# Reading a minibinder's interface with ribonuclease P protein

The starting design is a helical minibinder of 94 residues, set against the ribonuclease P protein component from the Terrabacteria group. All structures and outcomes here are model predictions, and none comes from an experiment.

Target sequence: MLEKKNRLLKRKEFSYVFHRGKRFSTKLVVLNYTPTKLPQFRVGFSVSKKIGKAVIRNKVKRRMREIVRSLKNQINDQYNYVFVARAGIEVASYDEIKQSIVYCLEKCGLTKKEPN

Starting binder: MSKFEEIYEEIFDKMADGDLGDAEKKELSRKYGAKLLKRGKELLRRRGLDADEIFEDLDGPEDAEVLFMVLSFIAEEEDDDESFVAELDEILED

Co-folded model of the target and the binder:
Amino acid sequence: MLEKKNRLLKRKEFSYVFHRGKRFSTKLVVLNYTPTKLPQFRVGFSVSKKIGKAVIRNKVKRRMREIVRSLKNQINDQYNYVFVARAGIEVASYDEIKQSIVYCLEKCGLTKKEPN
Amino acid sequence: MSKFEEIYEEIFDKMADGDLGDAEKKELSRKYGAKLLKRGKELLRRRGLDADEIFEDLDGPEDAEVLFMVLSFIAEEEDDDESFVAELDEILED
Repeated sequence: MLEKKNRLLKRKEFSYVFHRGKRFSTKLVVLNYTPTKLPQFRVGFSVSKKIGKAVIRNKVKRRMREIVRSLKNQINDQYNYVFVARAGIEVASYDEIKQSIVYCLEKCGLTKKEPN
Repeated sequence: MSKFEEIYEEIFDKMADGDLGDAEKKELSRKYGAKLLKRGKELLRRRGLDADEIFEDLDGPEDAEVLFMVLSFIAEEEDDDESFVAELDEILED
């Protein structure tokens, strides 16, 4: 499970990232990101009703959260992130979703250059 | 889907595809910006949320696409999201 210190929790934090953040899109997700003064990144997830019923939406959120947890040591700590699901994600494989998330992070220069 | 949700999803998809141009953003702000900012804050306060904190960085109605994004996210988090969205529809119709 993704640790609490890495979770975007407050509505104002999501609002700030949506308003001030930069955006990058793939077929499966939209990444929003903005600089942070915190020592660790925080990440949030949004899955609208377009994706499906609550069971499906919770499954998608859980998979995205697990993917980010697996990448924790590779993600740039100087930013906060919100991933917004796009239609089609509900039938995508775990690996397809992971590839989209990794692609977003790499293309935006949001990965660490050196291993931890 | 409600009227609010339909407009939000169209905005979101166009933004994601790079198809949401400045003219369309201005038209959204003209149609909905002031209503969503003022009455959206009132709705949030009625639901016990800190509207001033949530919209702290939004100075006016010029960011209607962001107002749609924020209010949609809050609707996603609401326990009675159908009632919340119905109130958003009323805002759009006024």

The binder's helix 1 lies against the target's strands, around Val30 and Val84. Helix 3, helix 4 and nearby loops meet the target helix running from Arg11 to His19. Acidic binder residues pair with target lysines and arginines around the edges. Each round mutates the incumbent, the best design so far.

## Helices 3 and 1 and the loop at position 49

Round 1 is I54H, in helix 3. The binder's Ile54 packs against target Arg11 and makes a backbone hydrogen bond with target Ser15. The mutation is expected to reduce affinity sharply. Histidine still touches Arg11 and bonds to Ser15, so the contacts leave the drop unexplained, though a polar ring may fit worse than an aliphatic side chain.

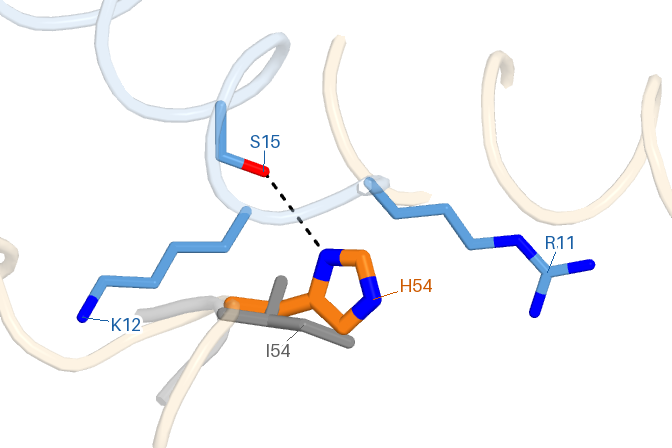
I54H beside target Arg11, Lys12 and Ser15, with the old side chain in gray, the new one in orange and target residues in blue. These views use one predicted model apiece and draw its polar contacts as dashes; only those that persist from model to model count as bonds in the text.

In round 2, Y8W enlarges a helix 1 tyrosine that only grazes target Val84. Predicted affinity is essentially unchanged, and the incumbent stays. Tryptophan finds no lasting contact, suggesting that this position is peripheral.

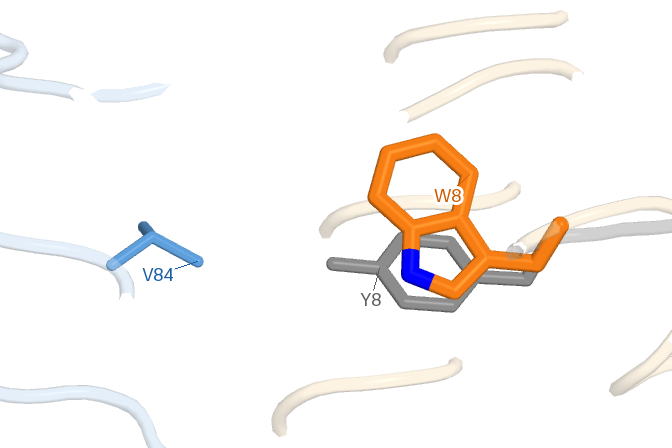
Y8W, shown with target Val84.

Round 3 combines F12K/A16E. The binder's Phe12 rests on target Val30, Val84 and Arg86, while Ala16 touches Arg86 and hydrogen-bonds through the backbone to target Ser25. By the score, the pair is far inferior. The model cannot place the binder with confidence. Charges may be unwelcome on this partly nonpolar surface, but the round cannot separate the two mutations.

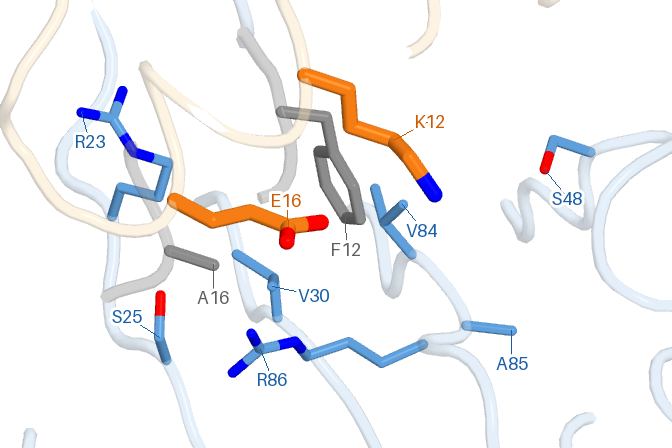
F12K/A16E with target Ser25, Val30, Val84, Arg86 and their neighbors.

Round 4 tries L49W, at a loop leucine that leans on target Arg11. This is expected to reduce affinity. Tryptophan keeps the contact, but binder Glu78 loses its salt bridge to Arg11, and packing from binder Ala16 and Met69 falls away. Some new contacts form elsewhere, so the larger ring may be nudging the whole interface.

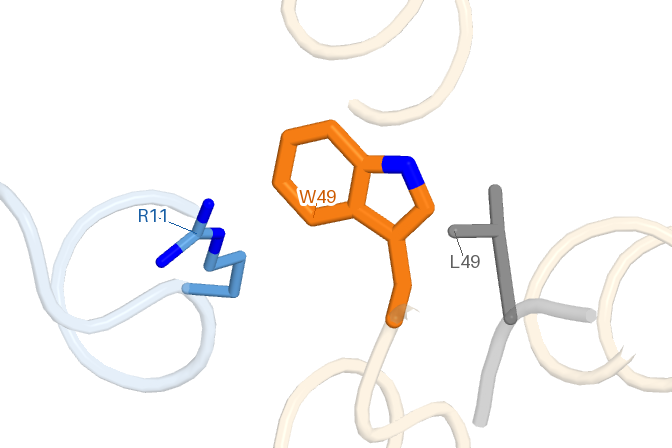
L49W next to target Arg11.

## Helix 1 and the target's strands

Round 5, F12M, puts a flexible hydrophobic chain in place of the ring that covers target Val30, Val84 and Arg86. A large loss of affinity is predicted. Methionine reaches the valines but not Arg86. Binder Asp13 now pairs with that arginine instead of Asp17, and the bond from Ala16 to target Ser25 disappears. Hydrophobicity alone seems insufficient without the ring's broad face.

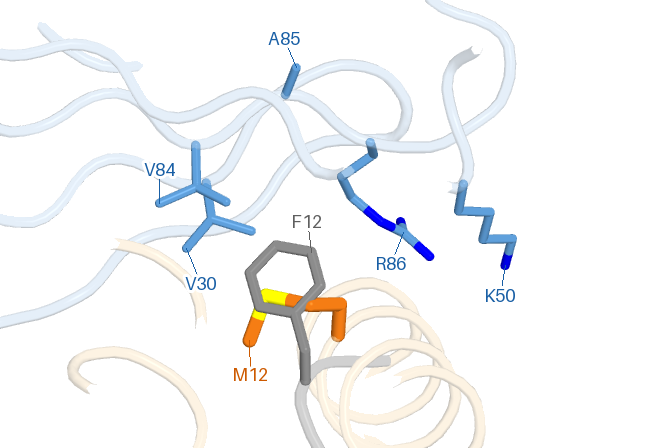
F12M among target Val30, Lys50, Val84, Ala85 and Arg86.

Round 6 swaps the same ring for an acid, F12E. The result is far inferior by the score. Glutamate forms a salt bridge with target Lys50 and touches Val84, but leaves Val30 and Arg86. The ion pair apparently cannot repay the lost packing.

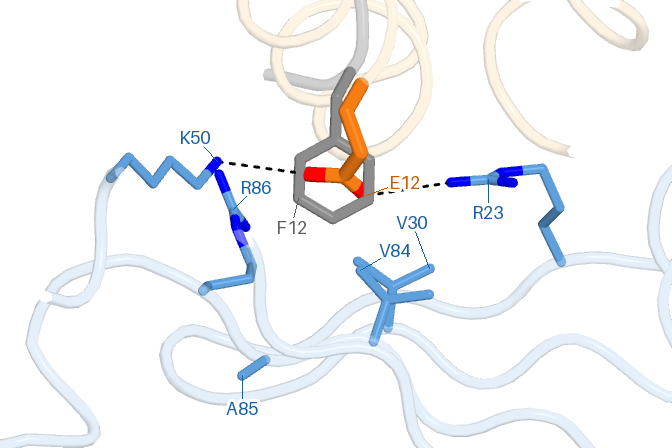
F12E with target residues including Val30, Lys50, Val84 and Arg86.

A16I, in round 7, adds bulk to the alanine beside target Ser25 and Arg86. Expected affinity falls steeply, and no reliable binding arrangement emerges. A branched side chain probably crowds a spot where the binder's backbone comes close to the target, which could also apply to the glutamate in round 3.

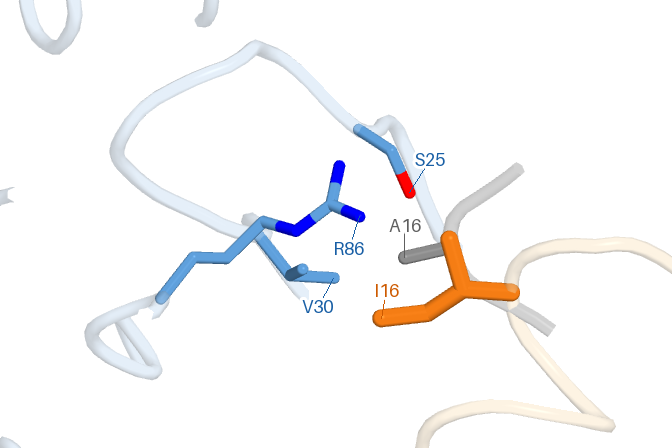
A16I beside target Ser25, Val30 and Arg86.

Round 8 pairs F12K/I54V, replacing the ring on the target's valines and trimming the isoleucine on target Arg11. Together they are expected to reduce affinity greatly. Val54 preserves the isoleucine's contacts, whereas Lys12 hydrogen-bonds to target Ser48 and keeps only Val84 of the ring's partners. The earlier rounds make the missing ring the likelier cause, although valine is never tested alone.

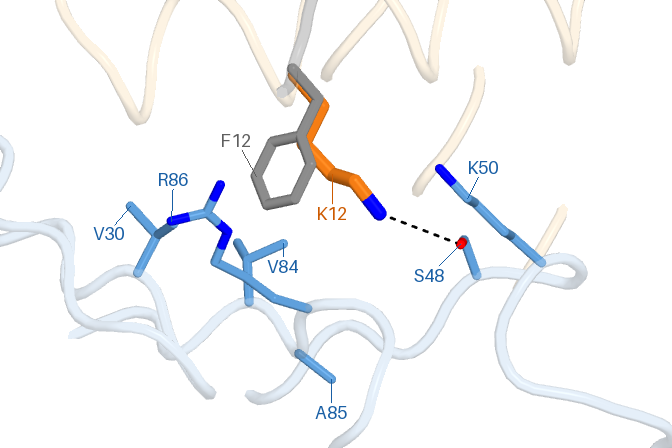
F12K with target residues including Val30, Ser48, Val84 and Arg86.

## Around the target's His19

Round 9 makes L58M, at a loop leucine lying against target His19. The mutation is expected to enhance affinity, and this design becomes the incumbent. Methionine stays on His19. Binder Val66 now reaches target Phe18 as Phe73 leaves it, Glu77 switches from target Lys61 to Arg11, and Asp81 releases target Lys49. An unbranched chain may let the loop settle more comfortably, but these exchanges offer no clear explanation.

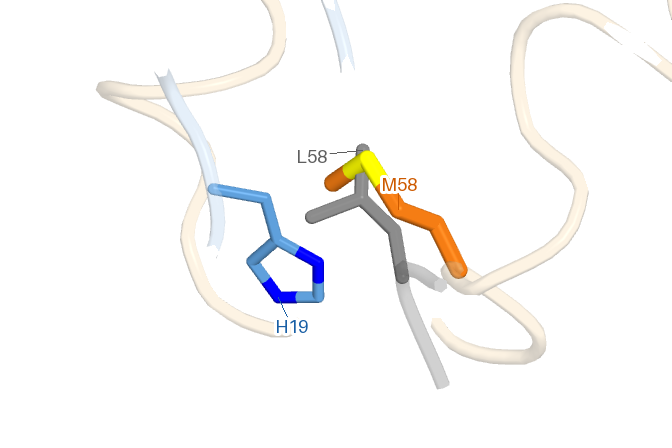
L58M against target His19.

Round 10 applies D57R/V70A to the new incumbent. The binder's Asp57 touches target Tyr16, and Val70 packs against target Ser15 and Phe18. By the score, this variant is much inferior. Arg57 retains Tyr16 and makes a backbone hydrogen bond with His19, while Ala70 falls short of Phe18. Thinner packing, added positive charge near a basic target, or both could be responsible.

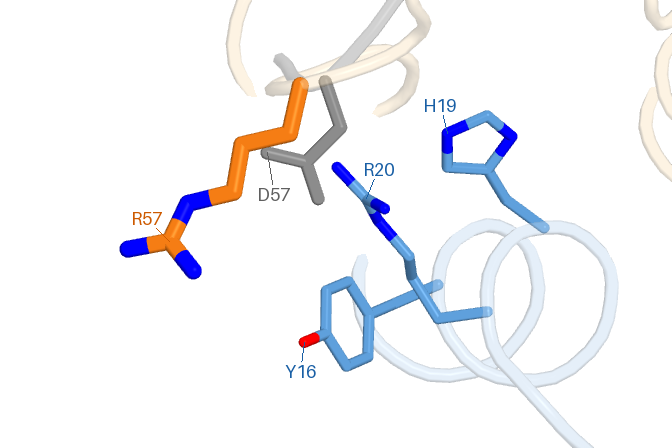
D57R with target Tyr16, His19 and Arg20.

## The polar edges and helix 4

E9R/M69V follows in round 11. The binder's Glu9 hydrogen-bonds to target Ser48 and lies against Lys50, and Met69 rests on target Phe18. Predicted affinity drops heavily, and the binder's position becomes uncertain. Arginine may repel Lys50, and valine is shorter and less suited to a helix than methionine, but neither effect is isolated.

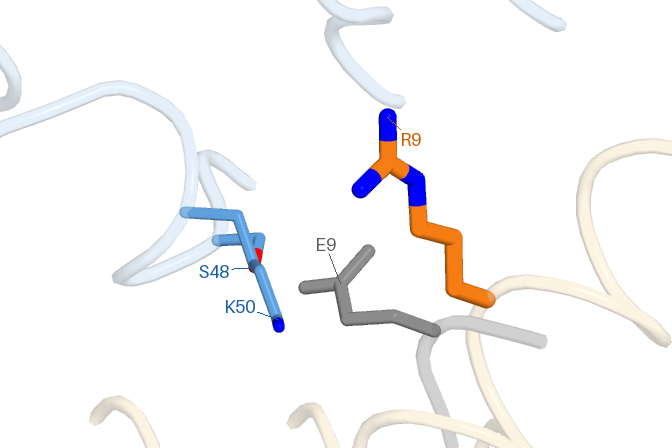
E9R near target Ser48 and Lys50.

Round 12, E77R, reverses the charge of a helix 4 glutamate paired with target Arg11. It is inferior by the score. The arginine finds a hydrogen bond to the backbone of target Phe45, but sits close to the positive Lys61. Trading attraction for repulsion plausibly outweighs that bond.

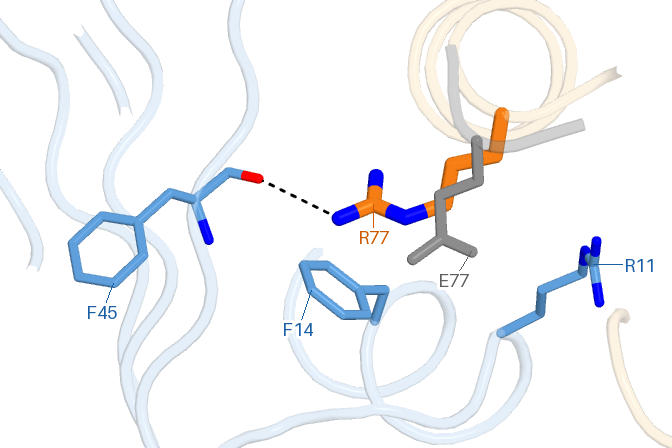
E77R with target Arg11, Phe14 and Phe45.

In round 13, D17G removes the helix 1 side chain that forms a salt bridge with target Arg86. The change is expected to reduce affinity substantially. Glycine holds no stable contact, and the packing gained by helix 4 does not compensate. The missing ion pair is a likely cause, and glycine may also loosen the helix.

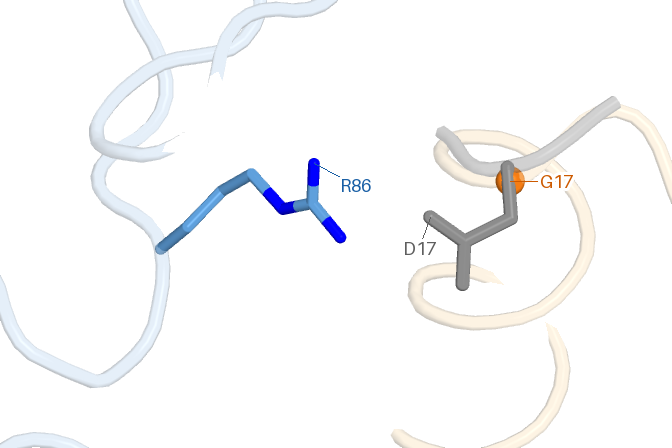
D17G beside target Arg86.

Round 14 changes helix 3 with E53M/F55I. The binder's Glu53 lies against target Lys12, and Phe55 just brushes target Ser15. The design is far inferior by the score. Both replacements keep those contacts, although binder Asp57 leaves target Tyr16 and Asp63 loses its bond to target His19. Losing an acid near Lys12 or disturbing the binder's own packing might explain it, but the cause is unresolved.

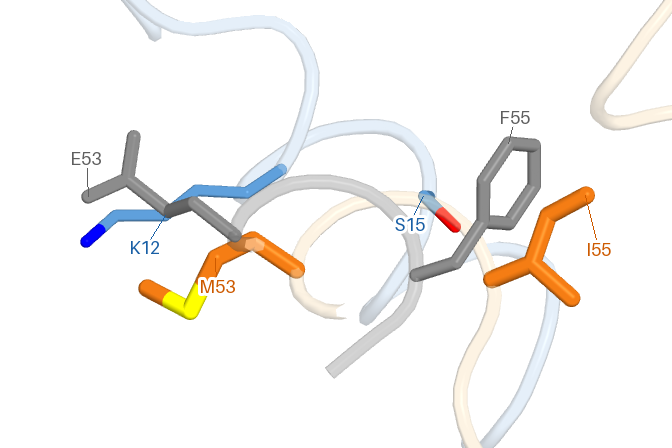
E53M/F55I with target Lys12 and Ser15.

Round 15 tests E76I. This helix 4 glutamate packs against target Ser46 and Val47, hydrogen-bonds to Ser46 and the Val47 backbone, and pairs with target Lys61. Affinity is predicted to fall sharply. Isoleucine touches only target Ser48. Without a carboxylate, it presumably leaves that cluster of polar groups short of a partner.

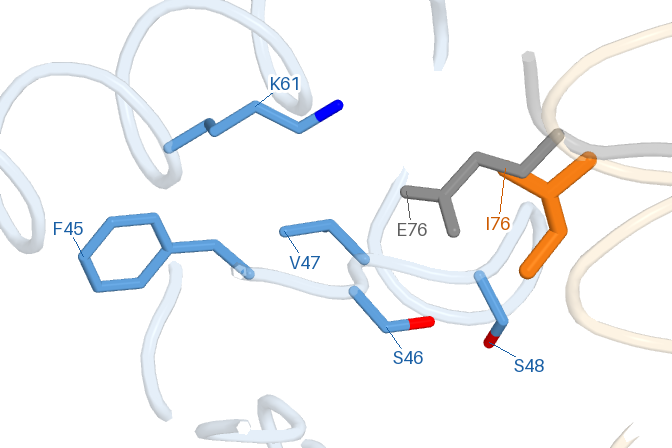
E76I with target Phe45, Ser46, Val47, Ser48 and Lys61.

Round 16 brings F73V/E78Y. In the incumbent, Phe73 packs on target Phe14 and Glu78 forms a salt bridge with target Arg11. The pair is superior by the score and is carried forward. Val73 touches both Phe14 and Phe18, while Val70 gives up Phe18 and Tyr78 has no persistent target contact. Binder Glu77 adds packing against Arg11, and Asp79 gains a salt bridge with target Arg57. A smaller residue at 73 may let helix 4 seat better, but neither mutation can be credited alone.

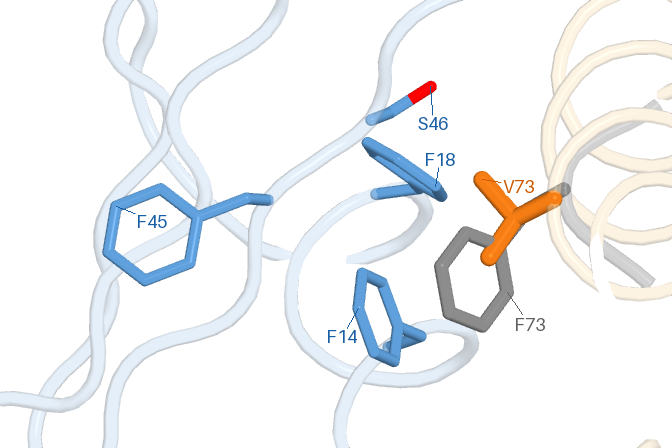
F73V with target Phe14, Phe18, Phe45 and Ser46.

## The whole interface

The best design overall carries L58M/F73V/E78Y. It is superior to the start by the score, and its interface is modelled with confidence.

Final binder: MSKFEEIYEEIFDKMADGDLGDAEKKELSRKYGAKLLKRGKELLRRRGLDADEIFEDMDGPEDAEVLFMVLSVIAEEYDDDESFVAELDEILED

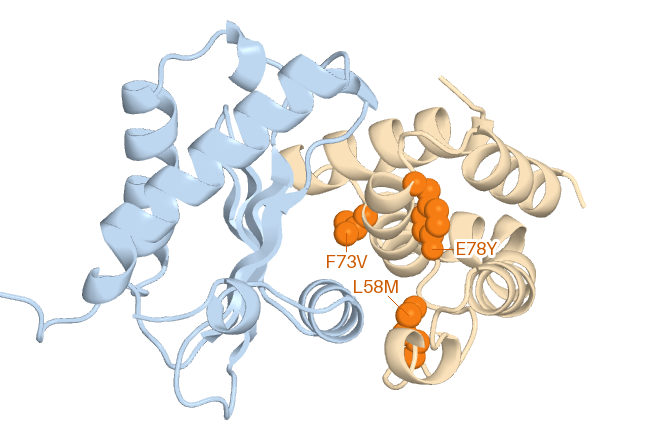
The final complex, with the target in pale blue, the binder in pale orange and side chains that differ from the start as orange spheres.

Against the target's strands, the predictions favor phenylalanine at binder position 12, covering Val30, Val84 and Arg86, with a small alanine at 16. Along the target's Arg11 to His19 helix, they favor moderately sized aliphatic side chains: leucine at 49, isoleucine at 54 and methionine at 58. Valine at 73 suits target Phe14 and Phe18, at least in the company of Tyr78.

Around these patches, the predictions favor well-placed binder acids: Asp17 for target Arg86, Glu76 for target Ser46, Val47 and Lys61, and Glu77 for target Arg11. Support for keeping the binder's Glu9, Glu53, Phe55, Asp57, Met69 and Val70 is weaker, since each changes only in a pair. The changes to avoid, by these predictions, are giving up the ring at 12, adding bulk at 16 or 49, and placing positive charge beside the target's lysines and arginines.